The starting design was a nanobody (VHH) modelled against the helix-turn-helix regulatory protein GntR from Caldicellulosiruptor, with all three CDRs on the target. Every structure and binding effect here was computed, not measured.

Target, possibly one domain of the protein: MLKLVISQMSNQPIYEQIKNQIKKQIIEGSLKAGDGLPSIRVLAKELNVSVITTKRAYEELEKEGFIVTVPARRTFVAGIDREKISTLGLQEIENDLKAIVQKAKILGVDLKKLLETIERLYKGEEGQR

Starting nanobody, numbered sequentially rather than by an antibody scheme: QVQLQESGGGLVQAGGSLRLSCAASGSTFGIIRMGWYRQAPGKQRELLASIYSNGMIIYADSVKDRFTISRDNAKNTVYLQINSLKPEDTAVYYCNSLTFTTHFGTEHYWGQGTQVTVSS

A model of the two together, with the target as the first chain:
């Protein structure tokens, strides 16, 4: 189900926090194409924010192509193909790794140390349970 | 970068039909949605129909009974069949693609438009 954590202490406006968290869940696949979302009024009540705030978040997500609103004000996750997300995501990971490898060579970090660093970071995220 | 080329517009009698085509070229793998819009003189551009990469189709209420969107993935082409045309359908019809950019941003690309004129 949709899980949102809103911070009044963040520098990021509340509508942007809502937008970015929904977008992240769509990209991760925890929200799937066709999944229903709460109405802007229901969401505003659950988050204790204005309807203007949730309306803006949904309007921006819809403009960016991540959600759809149809007659009777039903809102759901847009029909983005998971294969496109996976393929493009892997391409970006590879491009990022290429930049990291270039920096490592400039700074004299050898391959063994780089691999150890990557393994530690990957396991660190997994071990924080 | 996506390029869009519309075709199929023209002059048609009221009650007639047209089939509009939009061919996409360039970096087409990142396209997540293609859609048709129209803009009549003095009015804002309005969405008519869209088709998402997984086949999900959305129509504006104003046209759902008369317009049909479809696509040919092999040709990277979408179509808009417009039936029972009325003089108020006179407008420039635009193709749009919504395409992934870096970090899953998105960007709209537009064709140049094709004129549809419906005579009474």
């Amino acid at each position: 189900m949709l899980k949102l954590v809103i911070s009044q202490m963040s520098n990021q406006p509340i509508y942007e926090q809502i937008k970015n968290q929904i977008k992240k869940q769509i990209i991760e696949g925890s929200l799937k194409a066709g999944d229903g979302l709460p109405s802007i009024r229901v969401l505003a009540k659950e988050l204790n924010v204005s309807v203007i705030t949730t309306k803006r978040a949904y309007e921006e997500l819809e403009k960016e192509g991540f959600i759809v609103t149809v007659p009777a004000r039903r809102t759901f996750v847009a029909g983005i193909d998971r294969e496109k997300i996976s393929t493009l995501g892997l391409q970006e990971i590879e491009n990022d790794l290429k930049a990291i490898v270039q920096k490592a060579k400039i700074l004299g970090v050898d391959l063994k140390k780089l691999l150890e660093t990557i393994e530690r970071l990957y396991k660190g995220e997994e071990g924080q349970r | 970068q996506v390029q869009l080329q519309e075709s199929g517009g023209g002059l048609v009698q009221a009650g007639g039909s047209l089939r509009l085509s939009c061919a996409a070229s360039g970096s087409t793998f990142g396209i997540i949605r293609m859609g048709w819009y129209r803009q009549a003189p003095g009015k804002q551009r309005e969405l008519l129909a869209s088709i998402y990469s997984n086949g999900m189709i959305i129509y504006a209420d104003s046209v759902k009974d008369r317009f049909t969107i479809s696509r040919d993935n092999a040709k990277n082409t979408v179509y808009l069949q417009i039936n029972s045309l009325k003089p108020e359908d006179t407008a420039v019809y635009y193709c749009n693609s919504l395409t992934f950019t870096t970090h899953f941003g998105t960007e709209h690309y537009w064709g140049q438009g094709t004129q549809v004129t419906v005579s009474s």

CDR2 lay across the target's strand residues V68, V70 and F76 and the loop at A78 and G79. CDR1 met the target's I80 and the helix carrying K84, T87 and L88. CDR3 covered a hydrophobic patch including the target's I27, F66, I85 and L88, with hydrogen bonds around its edge. Each mutant was built on the best design so far, which I call the template.

When I58E was introduced into the nanobody, predicted binding was greatly weakened. In CDR2, I58 had rested on the target's V68, V70 and F76, and the mutant could not be placed reliably. A carboxylate would probably lose water there without finding a polar partner.

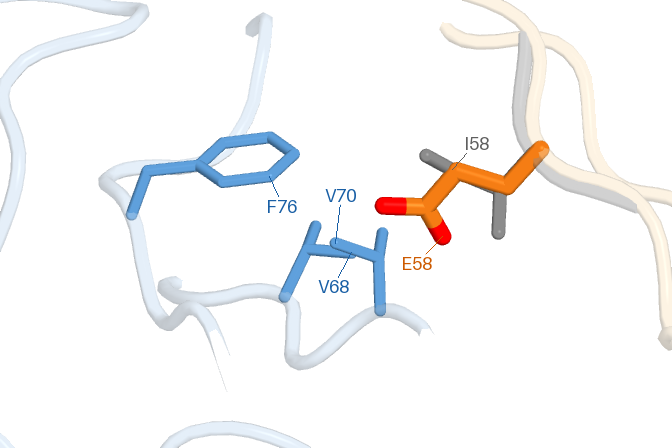
I58E laid onto the template's pose beside the target's V68, V70 and F76, with the old side chain gray, the new one orange and target residues blue. Dashes in these pictures mark polar contacts in a single prediction; some don't hold up in repeat predictions, and the text doesn't count them.

The T101A replacement reduced predicted affinity. T101 in CDR3 had only grazed the target's E92, and alanine made no consistent contact. So small a difference hardly explained the loss, though threonine may have helped shape the loop.

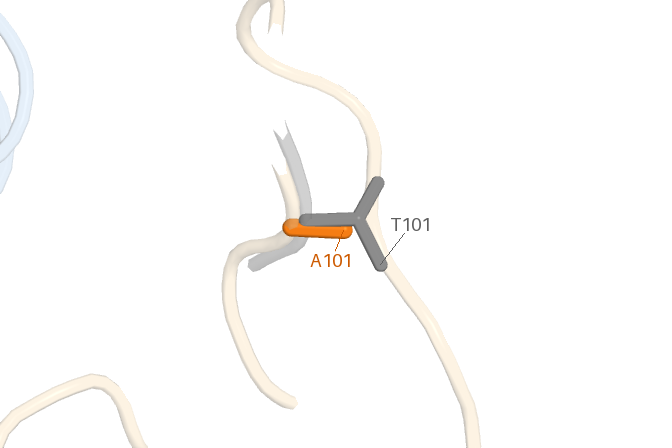
T101A, with no target residue close enough to be drawn.

L98M seemed strongly unfavorable to binding in the model. The CDR3 leucine had sat against the target's E64 and G65, while methionine left the binding mode uncertain. A longer, more flexible chain may have fitted poorly so close to the target's backbone.

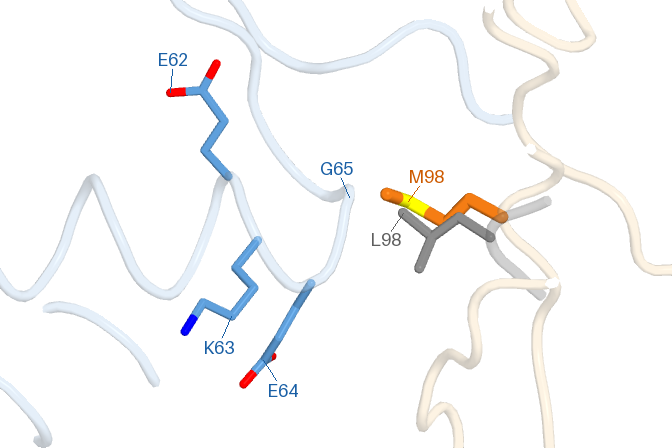
L98M near the target's E62, K63, E64 and G65.

With F29W, the complex was predicted to form much less readily. F29 in CDR1 had leaned on the target's K84, T87 and L88. Tryptophan kept the backbone hydrogen bond to K84 but traded packing on that residue for Q91. Elsewhere, binder S53 lost its backbone pairing with target G79, binder I58 left V70, and binder F104 lost its hydrogen bond to K23. The larger ring may have nudged the whole nanobody out of position.

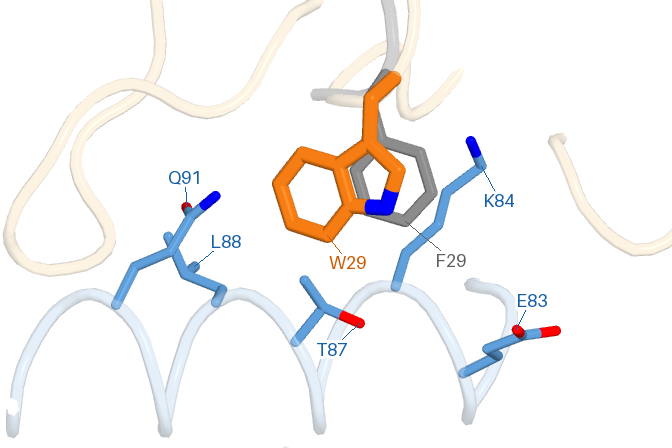
F29W beside the target's E83, K84, T87, L88 and Q91.

Introducing G30I weakened predicted binding sharply. This CDR1 glycine had just brushed the target's L88, and the mutant had no dependable pose. Isoleucine may have crowded the helix or ruled out a backbone conformation available to glycine.

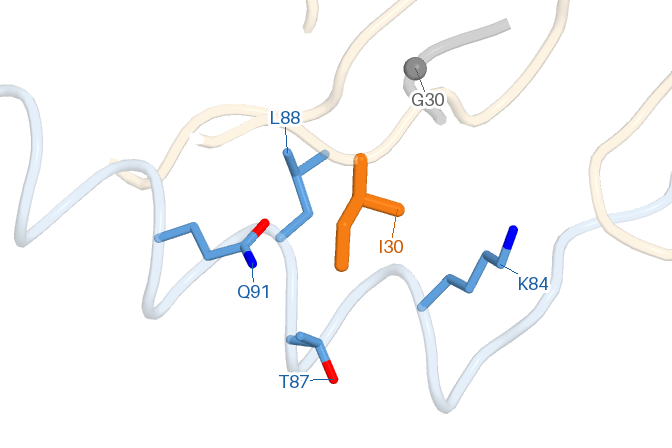
G30I near the target's K84, T87, L88 and Q91.

The F100M+T106M replacements greatly reduced predicted affinity. In CDR3, F100 had nestled among the target's F66, I80, I85 and L88, while T106 touched E64 and F66 and hydrogen-bonded to the E64 backbone. No convincing complex emerged. The pair removed both an aromatic ring and a hydroxyl, and either loss could have been responsible.

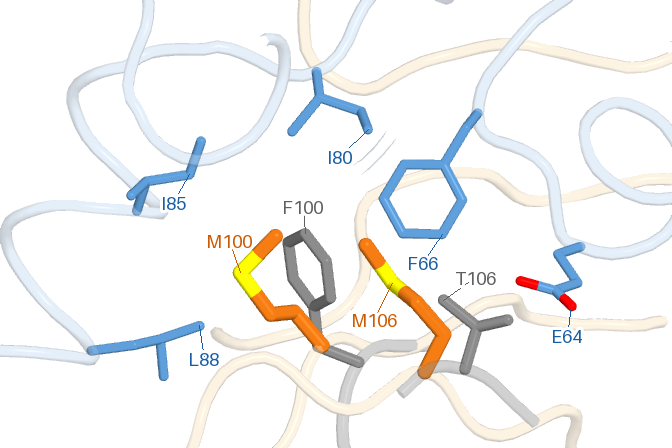
F100M+T106M with the target's E64, F66, I80, I85 and L88.

It seemed that I32Y+L98I was favorable to predicted binding, and this mutant became the template. I32 in CDR1 had touched only the target's I80. Tyrosine kept that contact, reached G65 and hydrogen-bonded to the backbone of E64. In CDR3, I98 still met the target's E64 but no longer G65. Binder F100 gained contact with I27, although binder I58 lost V70 and binder T106 lost its hydrogen bond to E64. A ring bridging two target loops was a plausible benefit, but the replacements came together, so neither could take the credit.

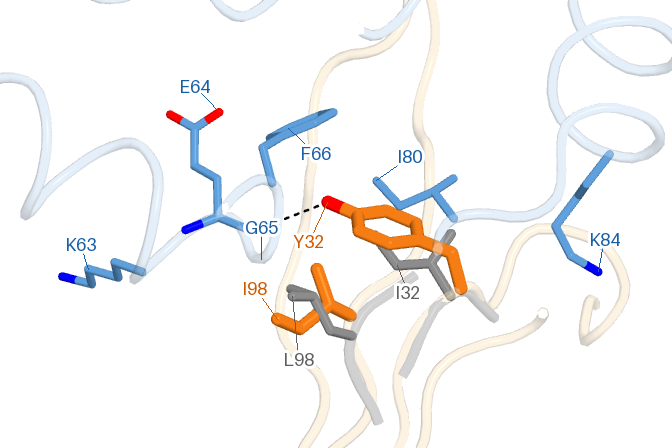
I32Y+L98I among the target's K63, E64, G65, F66, I80 and K84.

After M56T, the modelled complex formed far less readily. The CDR2 methionine had stretched over the target's F76, A78 and G79, whereas threonine scarcely reached G79. Binder S53 also lost its backbone pairing with G79, and binder F100 its contact with I27. Threonine was probably too short and polar to cover this surface.

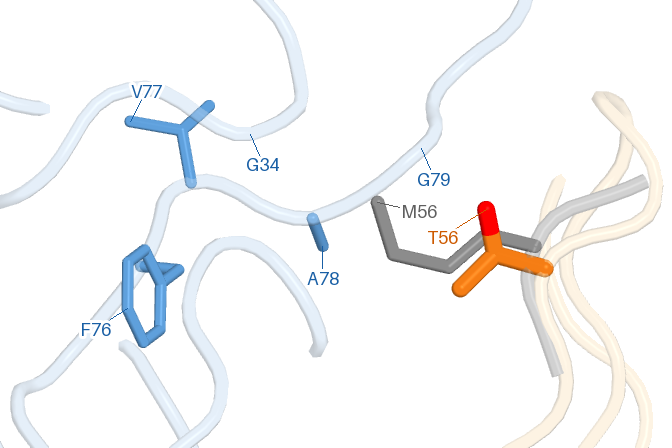
M56T beside the target's G34, F76, V77, A78 and G79.

When F29L+I98T was introduced into the template, predicted binding was much weaker. Binder F29 had covered the target's K84, T87 and L88, and binder I98 had touched E64, but the mutant found no reliable placement. Both side chains shrank and one became polar, so poorer packing at either site was a reasonable explanation.

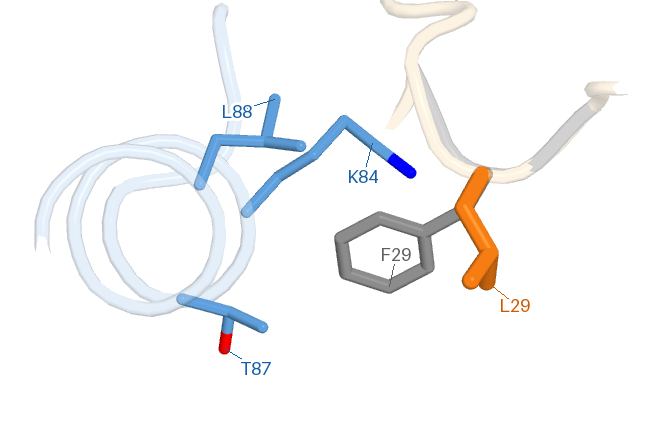
F29L laid onto the template's pose beside the target's K84, T87 and L88.

The F100Y+T101S replacements cut predicted affinity severely. Binder F100 had been surrounded by the target's I27, F66, I80, I85 and L88, with binder T101 at the fringe near E92. The new pose was uncertain. Tyrosine could have pushed a hydroxyl into nonpolar surroundings, but T101 had already proved sensitive on its own, so the cause stayed open.

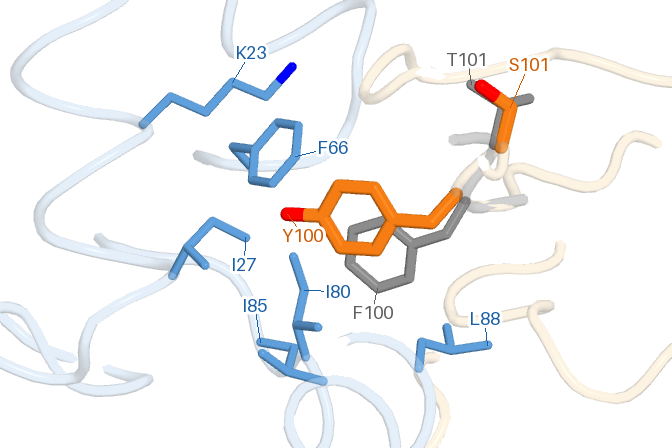
F100Y+T101S laid onto the template's pose near the target's K23, I27, F66, I80, I85 and L88.

F100I appeared highly unfavorable to binding in the prediction. Phenylalanine had contacted the target's I27, F66, I80, I85 and L88, and isoleucine gave no trustworthy complex. As a lone replacement, it suggested that hydrophobicity was not enough and that the patch needed the reach and flat shape of the ring.

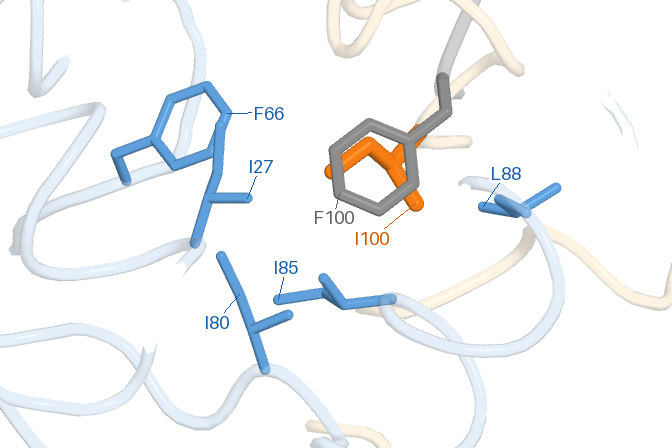
F100I among the target's I27, F66, I80, I85 and L88.

With I31L+S53A, the complex was expected to form much less readily. The backbone of I31 in CDR1 had hydrogen-bonded to the target's K84, and S53 in CDR2 to the backbone at G79 and D81. The mutant settled on no clear pose. Alanine removed a hydroxyl and leucine changed the branching, which might have altered CDR1, but the two effects could not be separated.

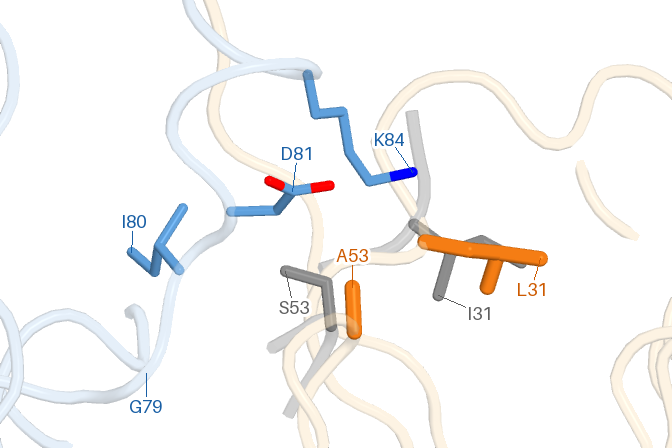
I31L+S53A laid onto the template's pose near the target's G79, I80, D81 and K84.

Putting F100Y+H103L into the template greatly weakened predicted binding. Binder F100 had filled the hydrophobic patch, and the backbone of binder H103 had hydrogen-bonded to the target's E92. Again the nanobody could not be placed with confidence. Leucine could in principle keep a backbone bond, which cast suspicion on the tyrosine, though F100Y was never tested alone.

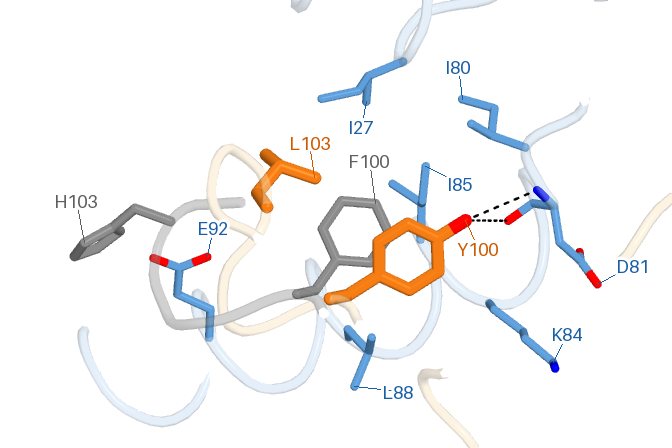
F100Y+H103L near the target's I27, I80, D81, K84, I85, L88 and E92.

The I58G+T102K replacements lowered predicted affinity substantially. Binder I58 had covered the target's V68 and F76, while T102 in CDR3 had only skimmed E92. No reliable pose remained. Glycine would leave the nonpolar strand surface uncovered, in keeping with the I58E result, and any attraction between the lysine and E92 did not rescue the pair.

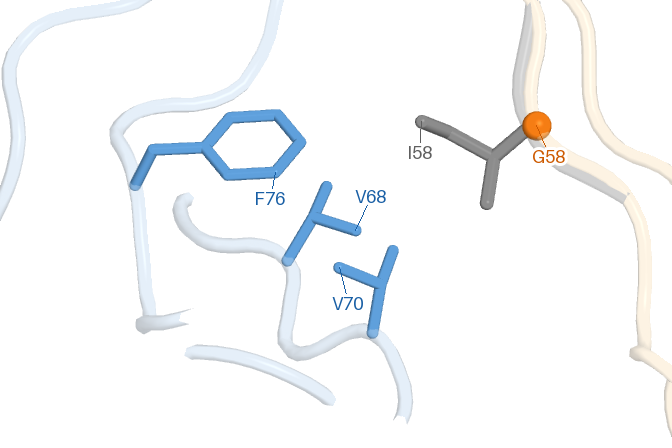
I58G laid onto the template's pose beside the target's V68, V70 and F76.

Y32H seemed favorable to predicted binding, and it was carried forward. Histidine kept tyrosine's contacts with the target's G65 and I80 but hydrogen-bonded to the backbone of G65 instead of E64. Binder T106 regained its bond to the E64 backbone, binder N54 picked up I80, and binder M56 reached A33. The shorter ring may have bridged the loops while leaving E64 free for T106. The gain came even though binder S53 lost its hydrogen bonds to G79 and D81, so those were apparently dispensable here.

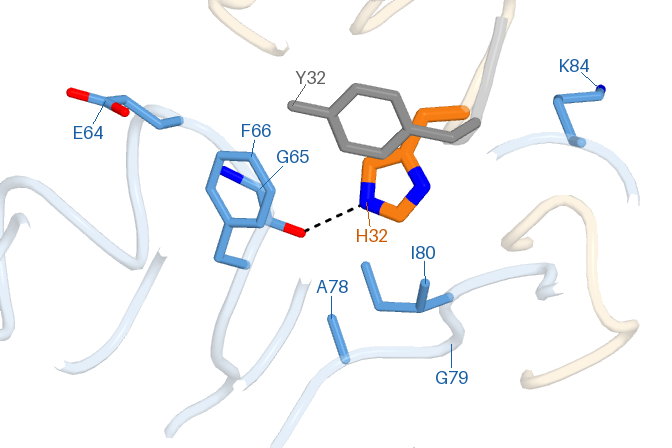
Y32H among the target's E64, G65, F66, A78, G79, I80 and K84.

That mutant was the best design overall. It differed from the start by I32H+L98I, had a confidently modelled interface and was predicted to bind far better.

Final nanobody: QVQLQESGGGLVQAGGSLRLSCAASGSTFGIHRMGWYRQAPGKQRELLASIYSNGMIIYADSVKDRFTISRDNAKNTVYLQINSLKPEDTAVYYCNSITFTTHFGTEHYWGQGTQVTVSS

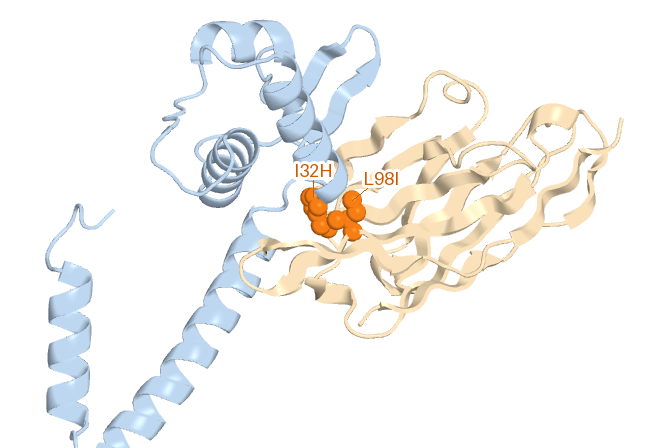
The whole final complex, with the target pale blue, the binder pale orange and the side chains that differ from the start as orange spheres.

The predictions favored a binder that covered the target's nonpolar surfaces with closely fitted side chains. Phenylalanine suited binder position 100, against the target's F66, I85 and L88, and position 29, along the K84 to L88 helix. Binder F104 shared the first patch but was never varied. On the strand side, the models favored a long methionine at binder position 56 and a hydrophobic isoleucine at 58. Binder position 32 did best with histidine, a compact ring that touched the target's I80 while hydrogen-bonding to the G65 backbone. Beside it, a branched leucine or isoleucine suited position 98.

The models argued against charge at binder position 58, a short polar residue at 56, a larger ring at 29, an aliphatic replacement at 100 and methionine at 98. They also favored keeping binder G30 and T101, where replacements were costly even though the original residues made almost no contact with the target.